Recognition of a response regulator receiver by a helical minibinder

A protein surface that mixes nonpolar and charged groups sets its partner a difficult problem: covering the former without stranding the latter away from water. The site considered here, on a response regulator receiver from Desulfovibrionaceae, was such a surface, formed mainly by a helix and a neighboring loop. All structures and binding effects described below were predicted by computation, and none was measured.

Target sequence: MRTLIVEDTLINQEFLRMIMSAWGECHVADCGERAVDVFAGALEVAPFDIVLMDVMLPGIDGLQTLERIRALEQSRGILPGDGIKAIITTALDEADRAAQLRDHGFAVSCLAKPVRQDAVERELRKFGLIG

Starting minibinder, 64 residues: MSEEVRQFLAILKKLKDFLKKGKRRDAYNYLYDNQKKGLRLKKTGKISMASQREMVSVMKEIAQ

Predicted complex (target, then binder):
Amino acid sequence: MRTLIVEDTLINQEFLRMIMSAWGECHVADCGERAVDVFAGALEVAPFDIVLMDVMLPGIDGLQTLERIRALEQSRGILPGDGIKAIITTALDEADRAAQLRDHGFAVSCLAKPVRQDAVERELRKFGLIG
Amino acid sequence: MSEEVRQFLAILKKLKDFLKKGKRRDAYNYLYDNQKKGLRLKKTGKISMASQREMVSVMKEIAQ
């Protein structure tokens, strides 16, 4: 399983890497714009299976970032539900925005911070990424 | 010194102590259990870049 971690702080990047490394290779993008570039560059070579997307990012936020990723998938003929799985990580007061993205596409889940390994595992099983 | 900085440095010290004793799994569990106390989601503007880099280095050692 190949994971894209989108998180702007070094400590949070490393914490998420420690959690996700149980299930394979992790790559980090420190802003939404870079995440879109990294996603696009990987799409033809070694696509990511899952993205962990912080809502609060410098520049474009995590929801805007996911929208751009979904637009790229659509332009490549990838159907809704067949795209990259996304876990949106958010403070509790932003959960309603993440729910709105779920209404417009499949393969999105939302976890409140702090991110727990057992909660991530549950979402990965729901996505069919792990057994 | 703010409580956030004090707490950060205390966590860093404890993790380094576990690593000195070769207790990498205990260090991992301690780091995970203390995520709620601000380590995971705090903006790092109150904590020096040197301390942030030291924490990341310690976390990488735990993950080895």
């Amino acid at each position: 399983m190949r994971t894209l971690i989108v998180e702007d702080t070094l400590i949070n990047q490393e914490f998420l890497r420690m959690i996700m490394s149980a299930w394979g290779e992790c790559h980090v993008a420190d802003c939404g714009e870079r995440a879109v570039d990294v996603f696009a560059g990987a799409l033809e070579v070694a696509p990511f299976d899952i993205v962990l997307m912080d809502v609060m990012l410098p520049g474009i936020d995590g929801l805007q970032t996911l929208e751009r990723i979904r637009a790229l998938e659509q332009s490549r003929g990838i159907l809704p539900g067949d795209g990259i799985k996304a876990i949106i990580t958010t403070a509790l007061d932003e959960a309603d925005r993440a729910a709105q993205l779920r209404d417009h596409g499949f393969a999105v889940s939302c976890l409140a911070k702090p991110v727990r390994q057992d909660a991530v595992e549950r979402e990965l099983r729901k996505f069919g990424l792990i057994g | 010194m703010s409580e956030e900085v004090r707490q950060f440095l205390a966590i860093l010290k404890k993790l380094k102590d576990f690593l000195k004793k070769g207790k990498r799994r205990d260090a991992y569990n301690y780091l995970y259990d203390n995520q709620k106390k601000g380590l995971r989601l705090k903006k790092t503007g109150k904590i020096s870049m040197a301390s942030q880099r030291e924490m990341v280095s310690v976390m990488k050692e735990i993950a080895q």

The binder faced the site mainly with its second and third helices. Each mutant carried one substitution in the binder, made in the best design so far and compared with it.

The first mutant, K60G, removed a helix 3 lysine that lay against the target's E14. The change was predicted to be neutral and was not kept. The mutant could not be placed on the target with confidence, so its contacts offered no explanation.

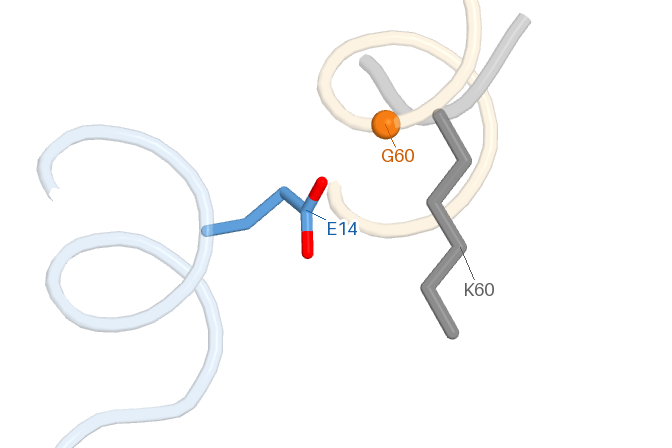
K60G overlaid on the earlier pose near target E14, with the old side chain in gray, the new residue in orange and target residues in blue. Each close-up shows one of several predicted models, with close polar atoms joined by dashes; the text follows the consensus of the predictions, so the two can differ.

G38I placed isoleucine in helix 2, where glycine had made no steady contact. The modelled interaction got stronger, and this mutant became the best design so far. I38 rested against the target's I11 and F15, probably covering nonpolar surface that glycine had left open. The binder's Y32 also gained a hydrogen bond to the backbone of target F15 and a contact with target I19, while binder L39 reached target N12.

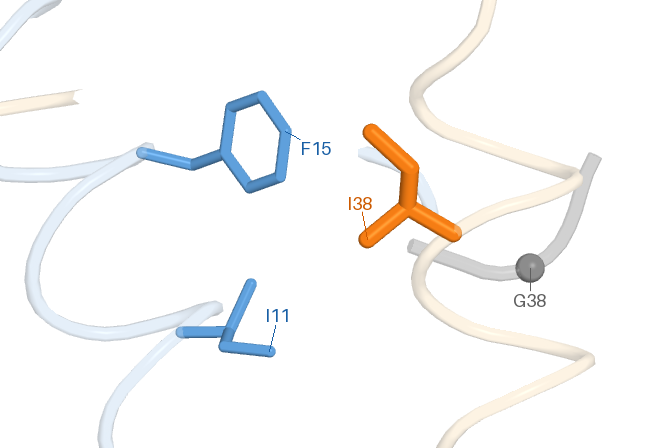
G38I with target I11 and F15.

In helix 2, Q35 touched the target's F15 and P114 and formed a hydrogen bond to the backbone of its V115. Q35V was predicted to be highly damaging, and no reliable binding arrangement emerged. Valine is shorter and has no side-chain amide, so the loss of both reach and hydrogen bonding was a likely cause.

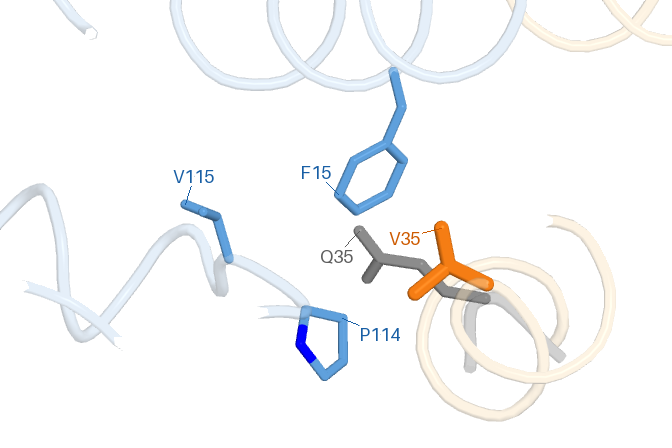
Q35V with target F15, P114 and V115.

L31V shortened a helix 2 leucine that sat against the target's F15 and M18. This mutant was expected to be a weaker binder. Valine still touched both residues, but binder Y32 lost its contacts with target F15 and I19, including the hydrogen bond. New contacts from Y32 to target Q117 and from binder K42 to target I11 apparently did not compensate.

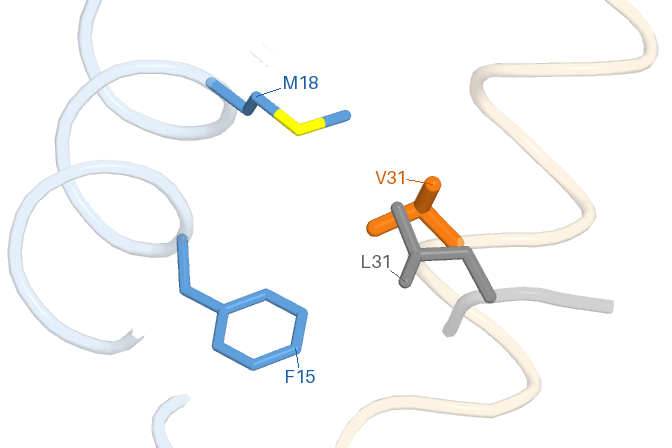
L31V with target F15 and M18.

L31E replaced the same leucine, beside target F15 and M18, with glutamate. The modelled interaction got much weaker, and the binder's placement became uncertain. A carboxylate is costly to remove from water, and these nonpolar neighbors could probably offer little in return.

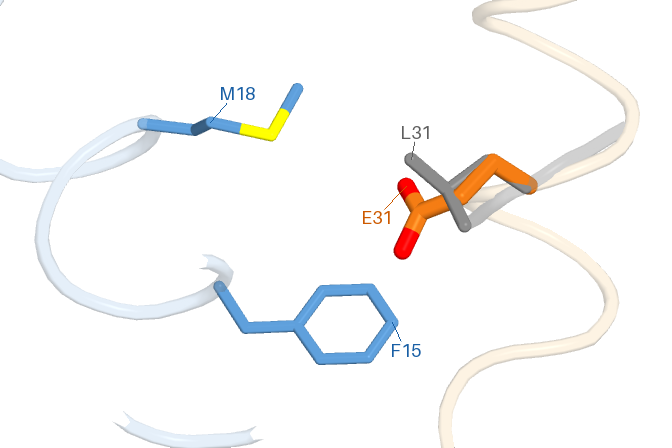
L31E overlaid on the earlier pose, with target F15 and M18.

Farther along helix 2, L39 contacted the target's I11, N12 and F15. The substitution L39D was predicted to be strongly deleterious and gave no well-defined complex. Aspartate presumably withdrew nonpolar packing while bringing a charge close to the target's isoleucine and phenylalanine.

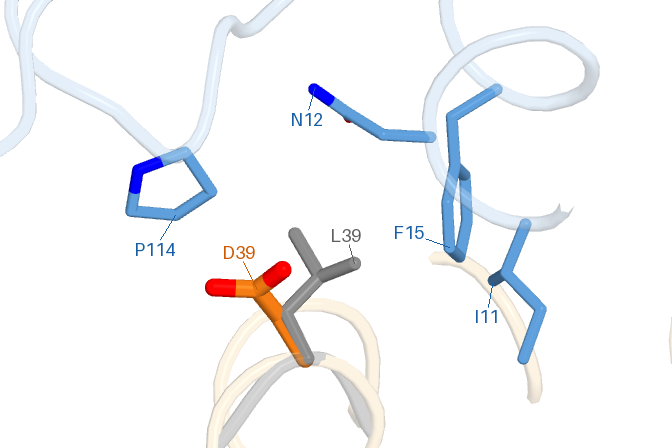
L39D overlaid on the earlier pose, with target I11, N12, F15 and P114.

L31I exchanged the leucine against target F15 and M18 for its isomer. The result was expected to be a weaker binder. Both contacts persisted, but binder Y32 lost its hydrogen bond to the backbone of target F15 and its contact with target I19. Isoleucine, like valine, branches next to the backbone, which suggested that shape mattered here as well as hydrophobicity.

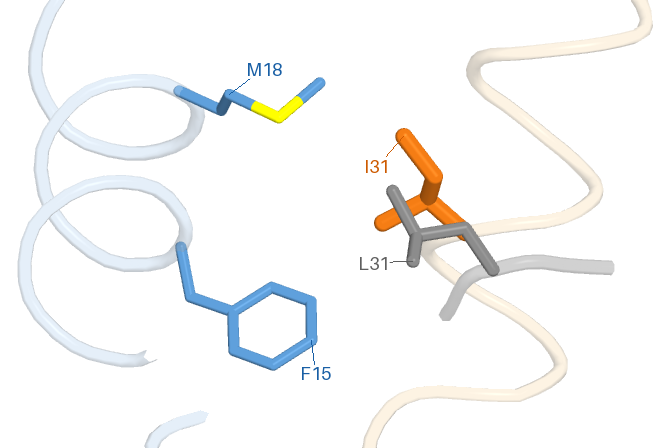
L31I with target F15 and M18.

K60V put valine in place of the lysine beside target E14. It was predicted to be severely damaging, with no dependable placement of the binder. Loss of the positive charge alone was an inadequate explanation, since glycine had appeared neutral. Valine's branched shape may have fitted poorly, although the two substitutions were made in different designs and the cause remained unclear.

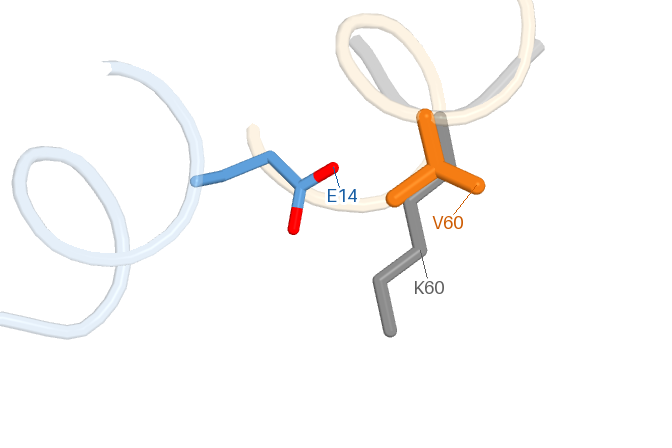
K60V overlaid on the earlier pose, with target E14.

Y32D replaced the helix 2 tyrosine that touched target F15 and I19 and donated a hydrogen bond to the F15 backbone. A far weaker binder was expected, and its contacts could not be assigned reliably. A small, charged side chain was probably a poor substitute for an aromatic ring on this nonpolar patch.

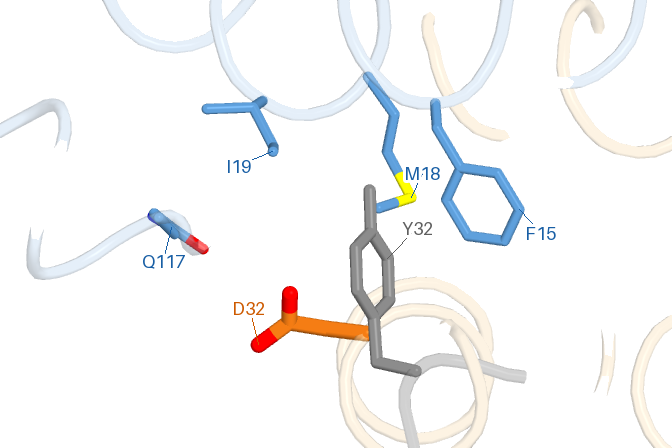
Y32D with target F15, M18, I19 and Q117.

From helix 3, M59 reached across the target's I11, E14, F15 and M18. With M59V, the modelled interaction got much weaker and no convincing bound arrangement remained. Valine was probably too short to span the surface covered by the long, flexible methionine.

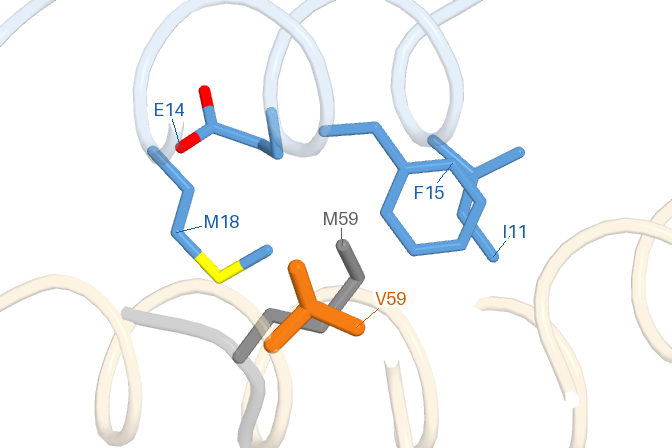
M59V with target I11, E14, F15 and M18.

M59R substituted arginine for that methionine amid target I11, E14, F15 and M18. The substitution was predicted to be highly deleterious and left the geometry of the complex in doubt. Arginine has length and could in principle pair with the target's glutamate, but the cost of burying its charge probably dominated.

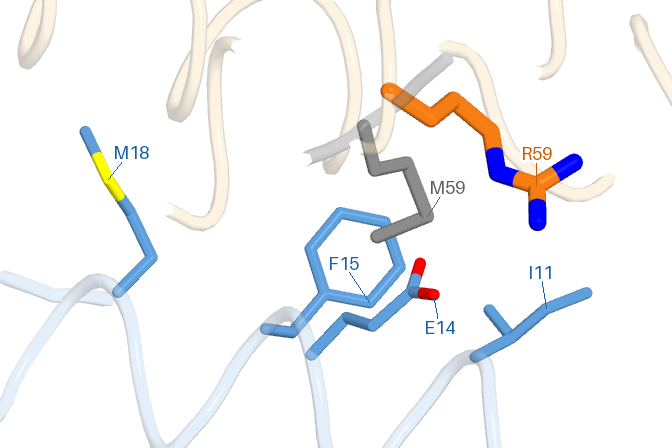
M59R with target I11, E14, F15 and M18.

K42V changed a helix 2 lysine that leaned on T9, in a loop of the target. It was predicted to be strongly beneficial and was carried forward with G38I. V42 only grazed target T9 and I11, so its own contacts did not explain the size of the effect. Elsewhere, binder K60 gained a salt bridge to target E14 while approaching the like charge of target R17, and binder Y32 lost contact with target I19. Removing the lysine may have let the binder settle more favorably.

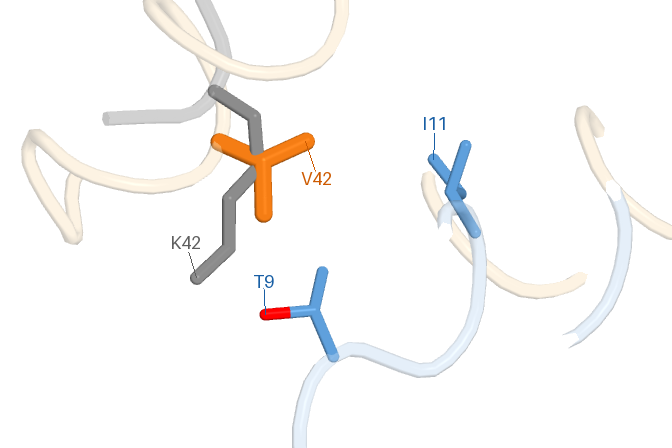
K42V with target T9 and I11.

In helix 2, K36 lay against the target's P114. K36M was predicted to be tolerated, without a clear gain, and was not retained. Methionine touched the same proline, suggesting that this contact relied on the nonpolar stem of lysine more than on its charge.

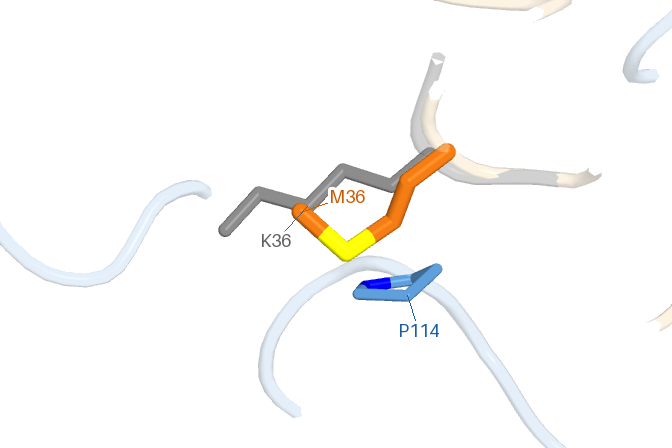
K36M with target P114.

M59N introduced a small amide where methionine contacted target I11, E14, F15 and M18. This mutant was expected to be a much weaker binder and could not be positioned reliably. Because asparagine is uncharged, the result suggested that losing length and nonpolar surface was costly even without a buried charge.

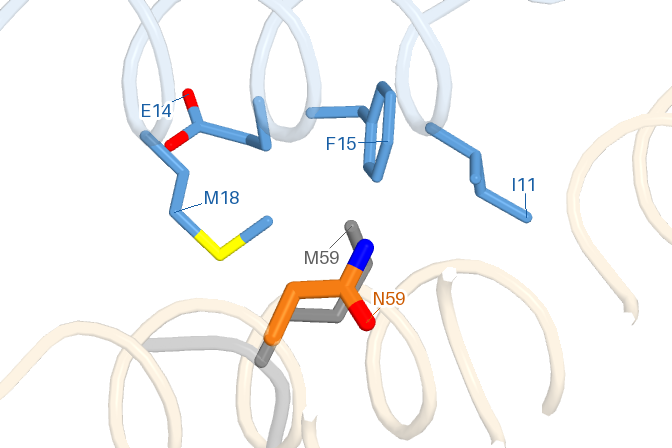
M59N with target I11, E14, F15 and M18.

L31W put tryptophan in place of the leucine touching target F15 and M18. The change was predicted to be very damaging. Tryptophan kept both contacts, but binder Q35 lost its hold on target P114 and the V115 backbone, and binder L39 shifted from target N12 to P114. Binder Y28 gained a hydrogen bond to target Q117, and binder V42 closed on target I11. The large ring seemed to have pushed the interface into a poorer fit.

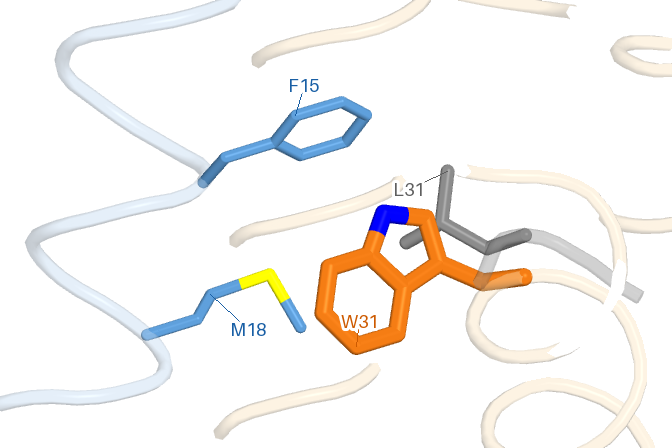
L31W with target F15 and M18.

M59E exchanged the methionine among target I11, E14, F15 and M18 for an acid of similar length. The modelled interaction got far weaker, with no trustworthy structure for the complex. Burial of the carboxylate was a likely penalty, perhaps compounded by repulsion from target E14.

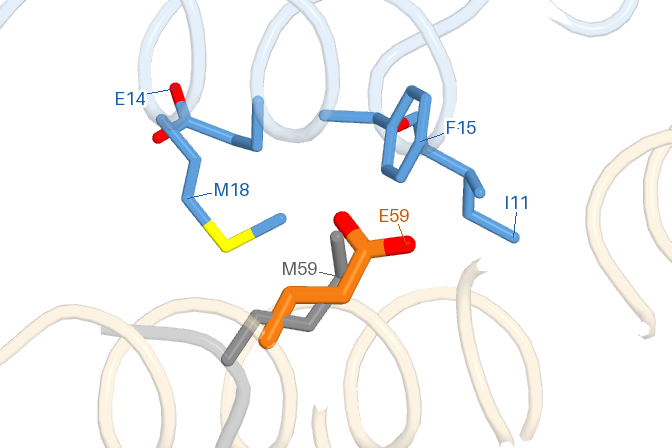
M59E with target I11, E14, F15 and M18.

Y32F removed the hydroxyl from a tyrosine that, in the best design so far, made a hydrogen bond through its backbone to target R116. The substitution was predicted to be advantageous and was kept. F32 preserved that bond and nestled against target F15, M18 and I19. With no hydroxyl needing water or a polar partner, the ring could probably sit more fully on the nonpolar patch.

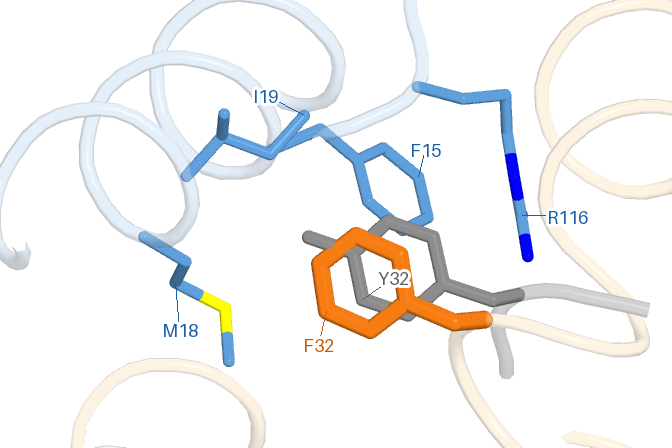
Y32F with target F15, M18, I19 and R116.

M49E altered a helix 3 methionine that touched the target's L10. The modelled interaction stayed about as strong, and methionine was retained. Glutamate made no persistent contact, which suggested a peripheral position where a charge could remain in water.

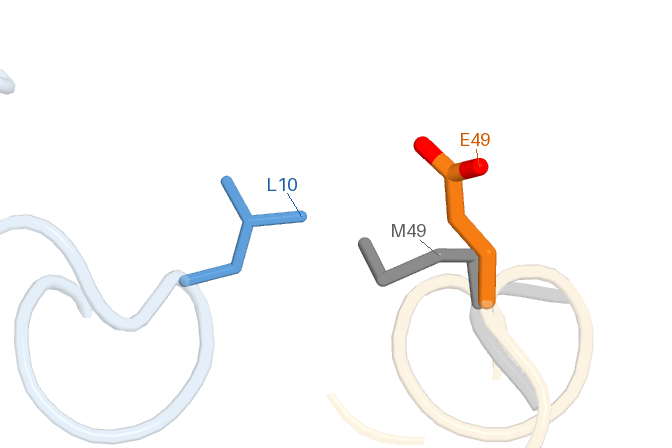
M49E with target L10.

Near the end of helix 3, A63 touched target M18. A63P was predicted to be neutral and was not adopted. Proline did not maintain the contact. It usually disrupts helices, but so near the terminus there was probably little to disturb.

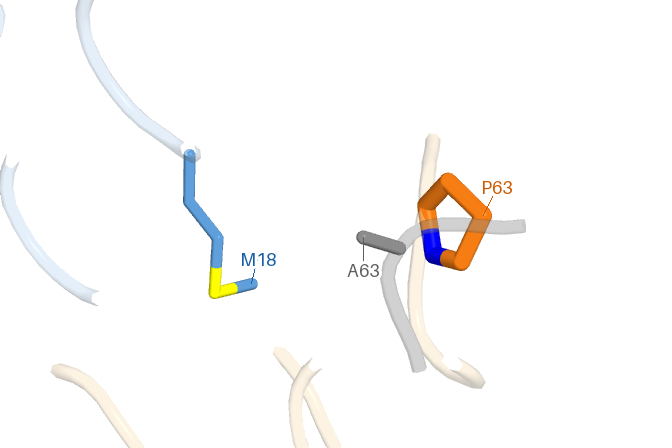
A63P with target M18.

The best design overall combined G38I, K42V and Y32F. It was expected to be a much stronger binder than the starting design, and its interface was predicted with confidence.

Final sequence: MSEEVRQFLAILKKLKDFLKKGKRRDAYNYLFDNQKKILRLVKTGKISMASQREMVSVMKEIAQ

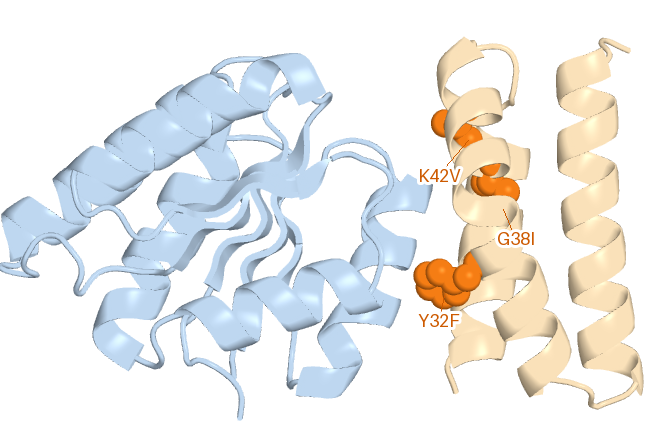
The final complex, with the target in pale blue, the binder in pale orange and the side chains introduced by Y32F, G38I and K42V as orange spheres.

Taken together, the predictions favored close nonpolar coverage of the target's I11, F15, M18 and I19. On the binder, this meant leucine at 31, phenylalanine at 32, isoleucine at 38, leucine at 39 and the long, flexible methionine at 59. Around this core, they favored glutamine at 35 to reach the backbone of target V115, valine over lysine at 42, and lysine over valine at 60, opposite target E14. Binder positions 36, 49 and 63 each tolerated the one alternative tried. The predictions argued against charge at 31, 32, 39 or 59, a short side chain at 35 or 59, and either branching next to the backbone or a bulky ring at 31.